Researcher: Which surface of the target does this binder cover? The target is a bacterial ArnR1-like winged helix-turn-helix domain-containing protein, and the binder is an 80-residue minibinder.

Target sequence: MRDIIMKREEIRNRIILFMYENSVKIVPFPFIHRDEIATGVSDVMSSMKDGESELDFAIEYLCDKGLLVRERRRSNGLPYDNVAITSKGVDLAEKILKEEDG

Starting binder: MELTPEMKALLKEAKRLVKLMSRHMRAAKKAGEAGDEEAYEKARALYDKVTDQFVRVKYKLYGMPGYDKFSKEVVNYLYN

Predicted complex (target, then binder):
């Protein structure tokens, strides 16, 4: 039980850091495909029983918190969407990085 | 993991495509950091094309009998 809670917290932080590092400094922030995020957090996903579902759950959670935003419409009708980091997500990423660096 | 020849081919193609996605993402990042708008748009277009292809391959794989799209083995193979 507590291991999964820790893993879910870890994957959420890792997603935010990935999005921060891969959002170019040109405004607006780019929409990035969920499967690209998967390549950036694959080690955490592989440590979880159902890493695909856990990634999708984490992205939904981060969108609900306003830290990521989904592209409103998929151009091809496929179920996986692009997401972009928000300014709130940037603030969180920088807070995490500041705490790691001291 | 015991895979049919068709499943093996789809999984191999999915891995090729996700590596190609990552290559185009890196190119877009470099172009954006350099302020090279033309290179950014080119890399982004290739990225979007490849991601559409990847999702189609992945859904074919999910739909095949005896394949568990949420298994640890799939995640490890595709994204590592």
């Amino acid at each position: 039980m507590r291991d999964i809670i820790m893993k879910r917290e870890e994957i959420r932080n890792r997603i935010i850091l990935f999005m921060y590092e891969n959002s170019v400094k040109i405004v607006p922030f780019p929409f990035i495909h969920r499967d690209e995020i998967a390549t950036g957090v694959s080690d955490v996903m592989s440590s979880m029983k159902d890493g695909e579902s856990e990634l999708d759950f984490a992205i939904e959670y981060l969108c609900d918190k306003g830290l990521l935003v989904r592209e409103r419409r998929r151009s091809n009708g496929l179920p996986y969407d692009n997401v972009a980091i928000t300014s709130k997500g940037v603030d969180l990423a920088e807070k995490i990085l500041k705490e790691e660096d001291g | 993991m015991e895979l049919t020849p068709e499943m093996k081919a789809l999984l191999k193609e999915a891995k090729r495509l996700v590596k190609l996605m990552s290559r185009h993402m890196r190119a877009a990042k470099k172009a954006g950091e350099a302020g090279d708008e033309e290179a950014y748009e080119k890399a982004r277009a290739l990225y979007d094309k490849v991601t559409d292809q990847f999702v189609r391959v992945k859904y074919k794989l999910y739909g095949m009998p005896g394949y568990d799209k949420f298994s640890k083995e799939v995640v490890n193979y595709l994204y590592n």

Modeller: It covers a helical face carrying target R34, D35, E36, M45 and E52, plus neighboring loops around H33 and L78. All structures and binding effects here come from computation rather than measurement. Swaps are always in the binder, and each mutant is built on and compared with the template, the best design so far.

Researcher: What does K58Y+K72M do? K58 in helix 2 forms salt bridges with target D35 and E52, close to R34. K72 in helix 3 rests against target K49.

Modeller: Predicted binding is far weaker, and no reliable pose emerges. Tyrosine cannot supply the charge for those bridges, a plausible cause, though K72M may contribute.

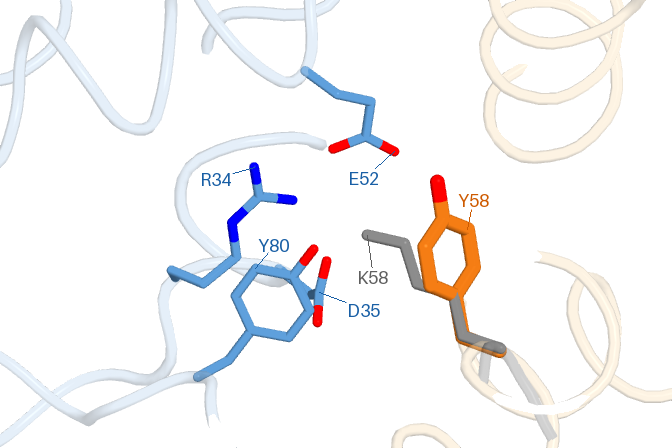
K58Y overlaid on the template's pose, with the old side chain gray, the new one orange and target R34, D35, E52 and Y80 blue. The close-ups each come from a single predicted structure, whose polar contacts are dashed; the text follows the consensus of the predictions, so the two can differ.

Researcher: And K29M+V55K? K29 in helix 1 hydrogen-bonds to the backbone of target E21, while V55 in helix 2 lies against target L78.

Modeller: This mutant is predicted to bind far worse, with no dependable placement. Methionine cannot keep that hydrogen bond, and lysine brings charge to a nonpolar contact. Either could be responsible.

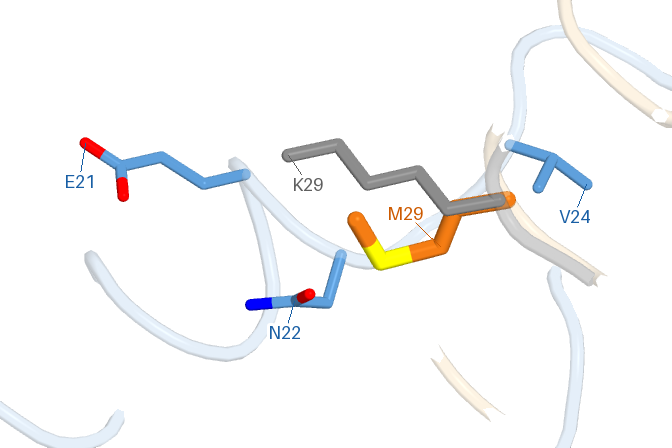
K29M on the template's pose, near target E21, N22 and V24.

Researcher: In R44F+F70W, R44 of helix 2 starts out bonded to the backbone of target F31, and loop residue F70 has no steady contact. What happens?

Modeller: The pair is predicted to be strongly deleterious, leaving the pose uncertain. Phenylalanine lacks arginine's hydrogen-bond donors, and bulky tryptophan may fit poorly beside a polar stretch of the target.

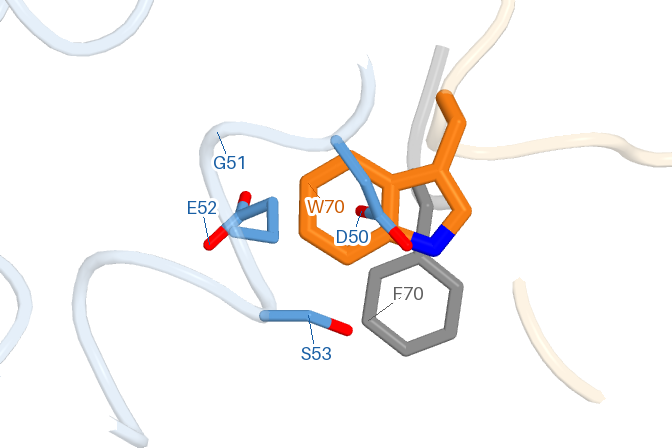
F70W on the template's pose, beside target D50, G51, E52 and S53.

Researcher: What about V55E+K58E, changing the valine on target L78 and the lysine bridging target D35 and E52?

Modeller: Predicted binding is greatly reduced, without a trustworthy pose. E58 would probably repel the acids that lysine attracts, while E55 would put a charge against leucine.

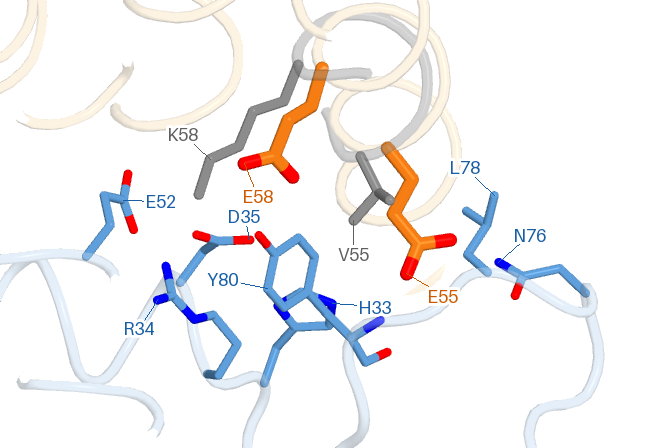
V55E+K58E on the template's pose, with target residues including D35, E52 and L78.

Researcher: How does K29E+R56N fare? K29 bonds to the backbone of target E21, and R56 in helix 2 grazes target L78.

Modeller: It is predicted to bind much worse, and its placement is unresolved. Both mutants replacing K29 lose a hydrogen-bond donor, which may matter, but neither tests that position alone.

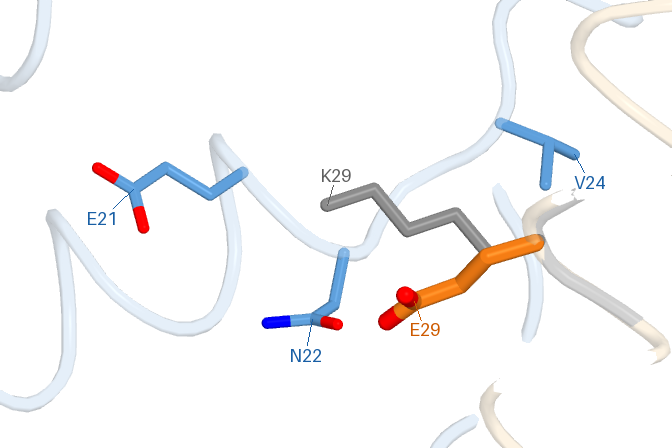
K29E on the template's pose, near target E21, N22 and V24.

Researcher: And G32A+F70D? G32 in helix 1 brushes target V24 and I26, while F70 has no lasting partner.

Modeller: Predicted binding is far stronger, and this becomes the template. A32 sits against target I26. D70 hydrogen-bonds to the backbone of target E52 and S53 and to the S53 side chain, despite touching the like-charged D50. Binder K69 gains contacts with target E52 and S53, and binder N76 bonds to target S46, while binder M21 and V75 lose contact with target D35 and E52, respectively. Aspartate suits the exposed backbone amides at the start of a helix, which could explain the gain, although both swaps may help.

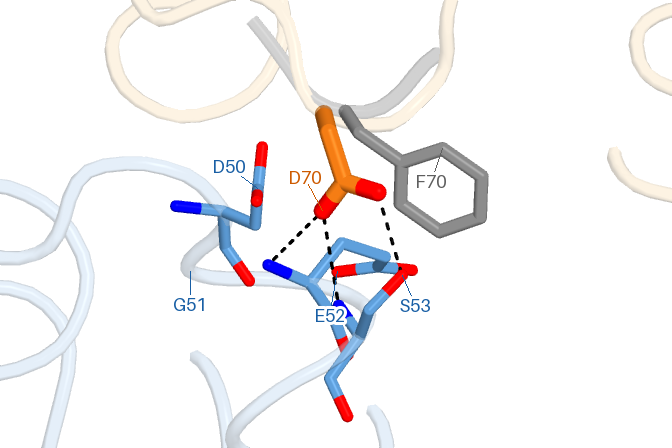
F70D beside target D50, G51, E52 and S53.

Researcher: Y40M+Y47D changes helix 2, where Y40 touches target V27, and Y47 leans on target H33 and bonds to its backbone. What is predicted?

Modeller: Much weaker predicted binding, with no credible pose. Aspartate probably lacks the reach and ring surface of Y47, but the two swaps cannot be separated.

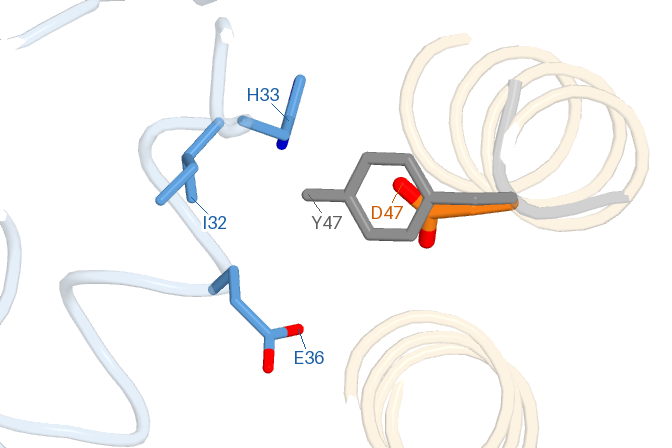
Y47D on the template's pose, near target I32, H33 and E36.

Researcher: What about K69Y+D70I? These loop residues both contact target E52 and S53, and D70 also meets target D50.

Modeller: The combination is predicted to be strongly deleterious. The pose shifts, and neither new residue holds a steady contact. Isoleucine's side chain cannot accept hydrogen bonds, so the loop plausibly loses its anchor.

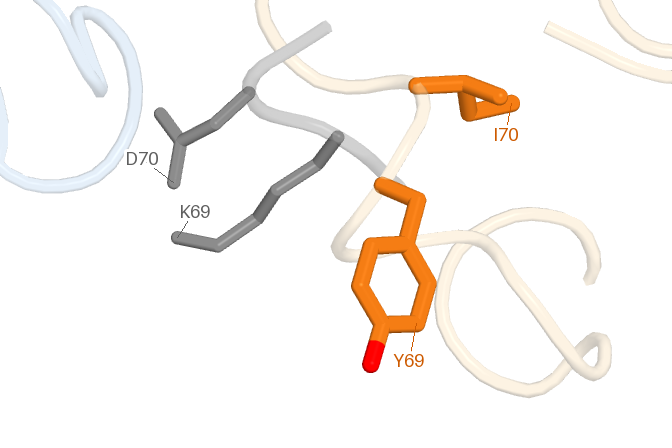
K69Y+D70I with the template overlaid on the new pose and no target residue near enough to draw.

Researcher: And V55Y+Y79N? V55 has been lying against target L78. Y79 in helix 3 hydrogen-bonds to target R34, D35 and E52, nestles against A38, T39 and M45, and bonds through its backbone to S42.

Modeller: Predicted binding is greatly reduced. The binder sits differently, with neither replacement steadily engaged. Asparagine is probably too short for the Y79 site, and Y55 may add crowding.

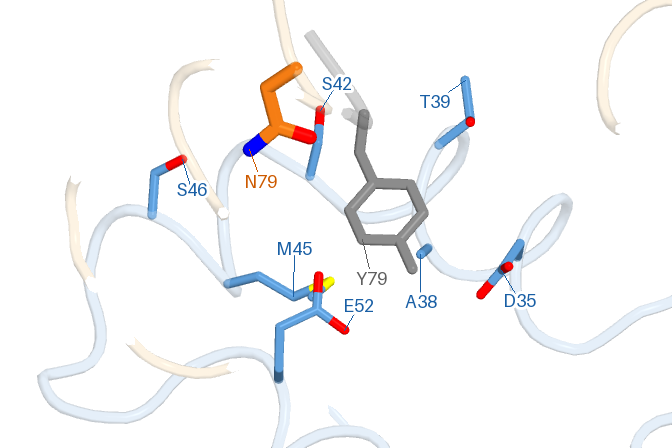
Y79N with target residues including D35, T39, M45 and E52.

Researcher: What does E33N+F54Y do? E33 in helix 1 skims target K25, and F54 in helix 2 rests on target H33 and D35.

Modeller: It is predicted to be neutral, so the template stays. In a different pose, Y54 meets target Y80 and N33 has no steady partner. The contacts do not explain why the outcome is similar.

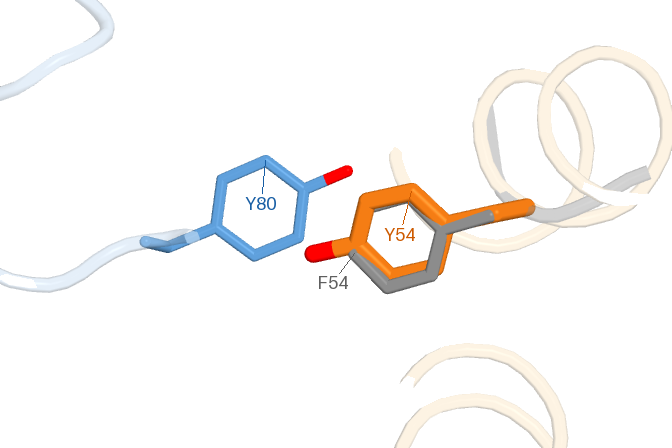
F54Y near target Y80, with the template overlaid on the new pose.

Researcher: And V18L+Y79N? V18 in helix 1 touches target D35, and Y79 has its network around target R34, D35 and E52.

Modeller: Predicted binding is far weaker. L18 keeps the D35 contact, but N79 only grazes target S42 and S46. Binder K69 and N76 lose hydrogen bonds, and binder V75 leaves target M45. Two mutants now implicate Y79N, though neither isolates it.

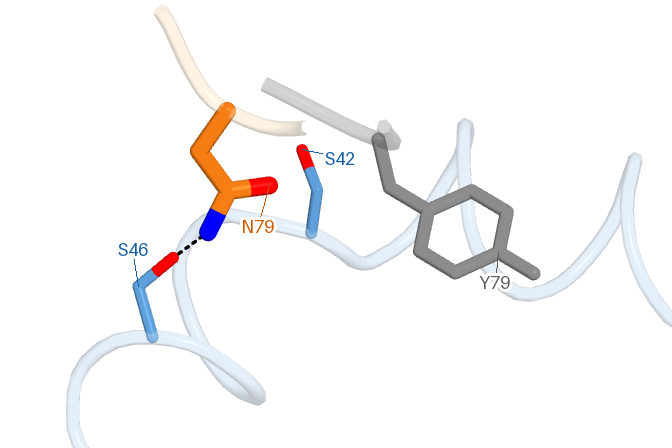
Y79N near target S42 and S46, with the template overlaid on the new pose.

Researcher: How about S22K+D36F? S22 in helix 1 hydrogen-bonds to target E36, while binder loop residue D36 has no regular contact.

Modeller: Predicted binding is essentially unchanged. K22 lies along target E36 and T39 and bonds to T39, perhaps trading one interaction for another. Binder F36 remains unengaged.

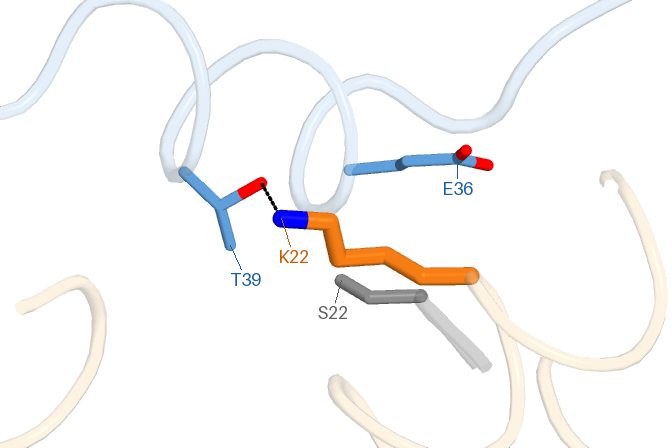
S22K beside target E36 and T39.

Researcher: And S22D+V75E, replacing that serine and the helix 3 valine that touches target M45?

Modeller: This is predicted to be neutral. The pose differs and neither acid makes a steady contact, so the contacts leave this tolerance unexplained.

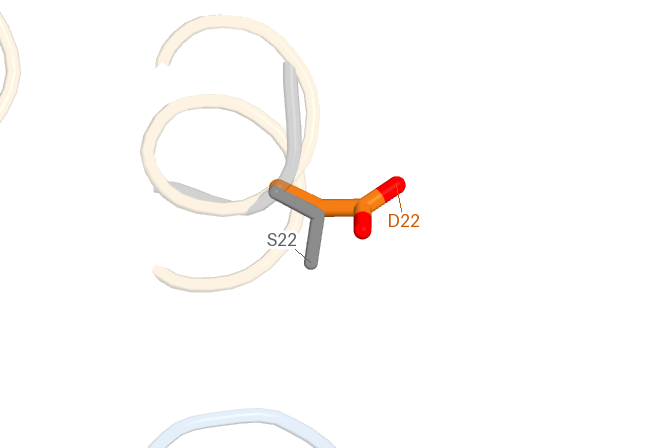
S22D with the template overlaid on the new pose and no target residue within drawing range.

Researcher: What about S22T+Y59N? S22 bonds to target E36, and Y59 in helix 2 covers target L78 and P79.

Modeller: Predicted binding stays about the same. Threonine retains a hydroxyl and bonds to target E36 through both side chain and backbone. N59 only brushes target L78, suggesting that the ring is dispensable here.

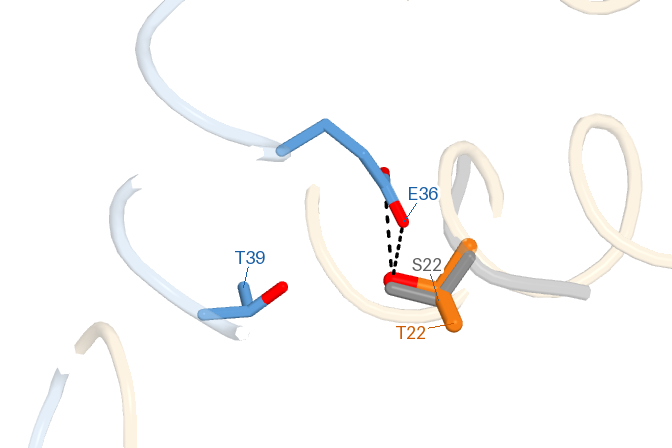
S22T beside target E36 and T39.

Researcher: And E37D+K69Y? E37 in helix 2 has no steady partner, while K69 touches target E52 and bonds to S53.

Modeller: The pair is predicted to be neutral. D37 stays unengaged, and Y69 keeps both of lysine's contacts. That points to D70I as the likelier culprit in K69Y+D70I.

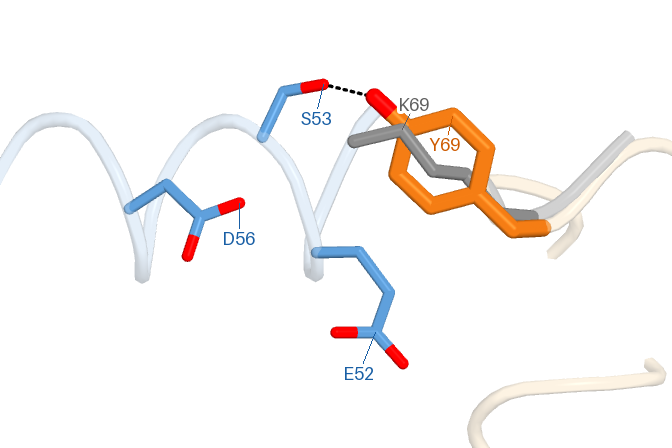
K69Y beside target E52, S53 and D56.

Researcher: What happens with S22A+K72E? S22 has its bond to target E36, and K72 now skims target S46 through K49.

Modeller: It is predicted to bind far worse, with no reliable pose. Alanine lacks the hydroxyl, but the neutral S22D mutant also loses that bond. Charge reversal at binder position 72 may therefore matter, though its light contacts do not show why.

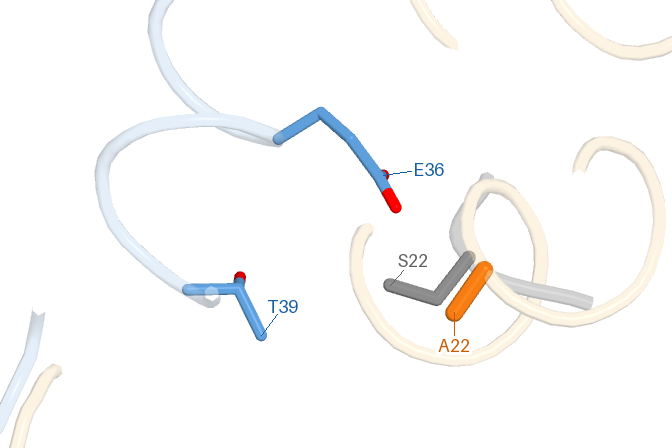
S22A on the template's pose, near target E36 and T39.

Researcher: And A32G+R56Q? A32 rests on target I26, while R56 lightly touches target N76 and L78.

Modeller: Predicted binding is improved, making this the template. G32 only grazes target K25 and I26, and Q56 brushes target L78. These contacts do not explain the gain, but the return to glycine suggests that F70D drives the earlier improvement.

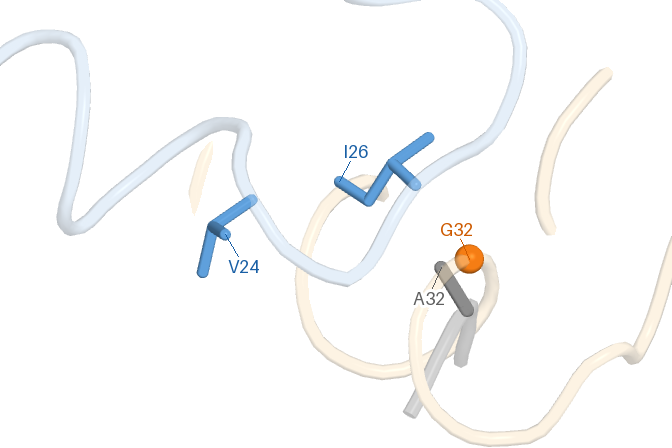
A32G beside target V24 and I26.

Researcher: How does D48I+V75H fare? D48 in helix 2 just reaches target Y80, and V75 sits on target M45.

Modeller: Predicted binding is much weaker. In a different pose, I48 meets target D50 and H75 has no stable contact. Since the V75E mutant is neutral, losing valine alone seems an insufficient reason. Histidine's shape or the loss of charge at 48 may contribute.

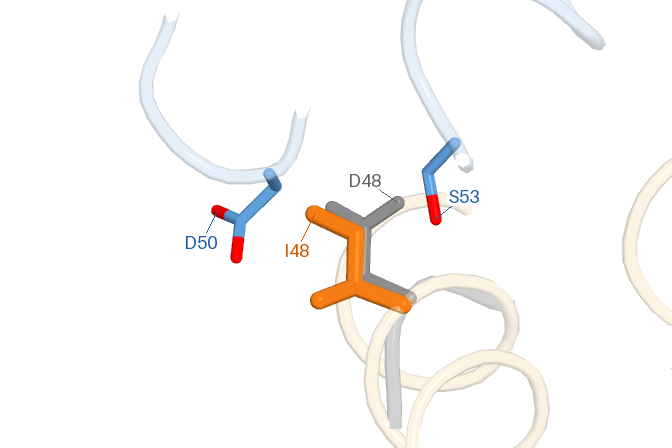
D48I near target D50 and S53, with the template overlaid on the new pose.

Researcher: And E33K+Y59R? E33 grazes target K25, and Y59 lies over target L78 and P79.

Modeller: The mutant is predicted to bind worse. It adopts another pose, with neither new residue steadily engaged. K33 might repel target K25, or arginine might suit the nonpolar patch poorly. Uncharged asparagine is tolerated at each position in earlier mutants.

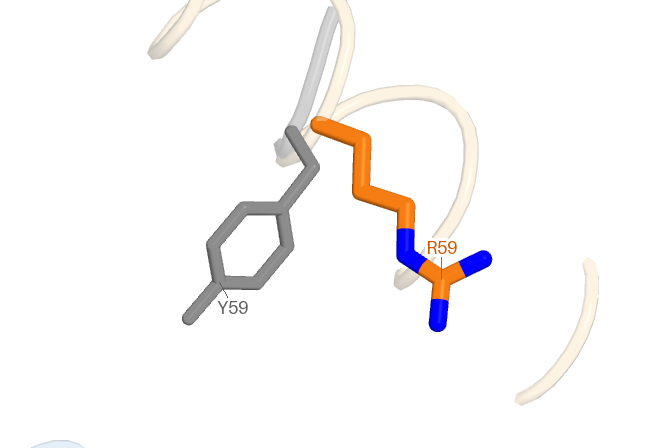
Y59R with the template overlaid on the new pose and no target residue close enough to show.

Researcher: Which design comes out best overall?

Modeller: The one carrying R56Q+F70D relative to the start. It is predicted to bind far better than the starting binder, with a confidently modelled interface.

Its sequence: MELTPEMKALLKEAKRLVKLMSRHMRAAKKAGEAGDEEAYEKARALYDKVTDQFVQVKYKLYGMPGYDKDSKEVVNYLYN

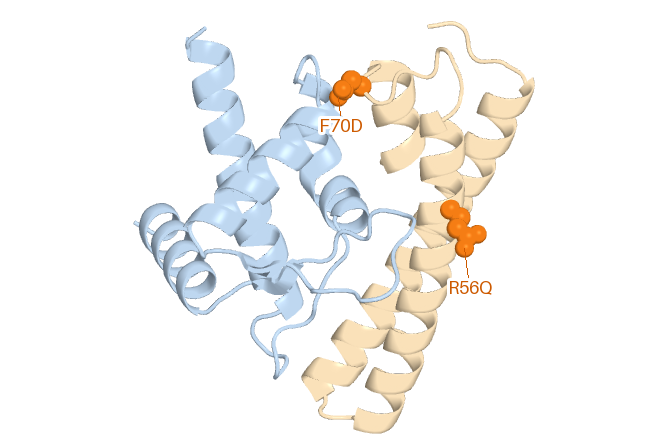
The final complex, with the target pale blue, the binder pale orange and the side chains changed by R56Q+F70D as orange spheres.

Researcher: What does this target want from a binder?

Modeller: The predictions favor a short hydrogen-bond acceptor at binder position 70, where aspartate meets the backbone of target G51, E52 and S53. They favor tyrosine at 79, combining ring packing with bonds to target R34, D35 and E52, and a positive charge at 58 facing target D35. Binder R44 and Y47 supply long donors to the backbone of target F31 and H33, while a compact nonpolar residue at 55 fits target L78 and Y80. Binder N76 and N80 add polar contacts around target S46.

Binder positions 22, 59 and 69 accept some variety. The predictions argue against hydrophobic residues at 70, short replacements at 47 or 79, charge at 55 and loss of the positive charge at 58. Every mutant carries two swaps, so these preferences for single positions remain inferences.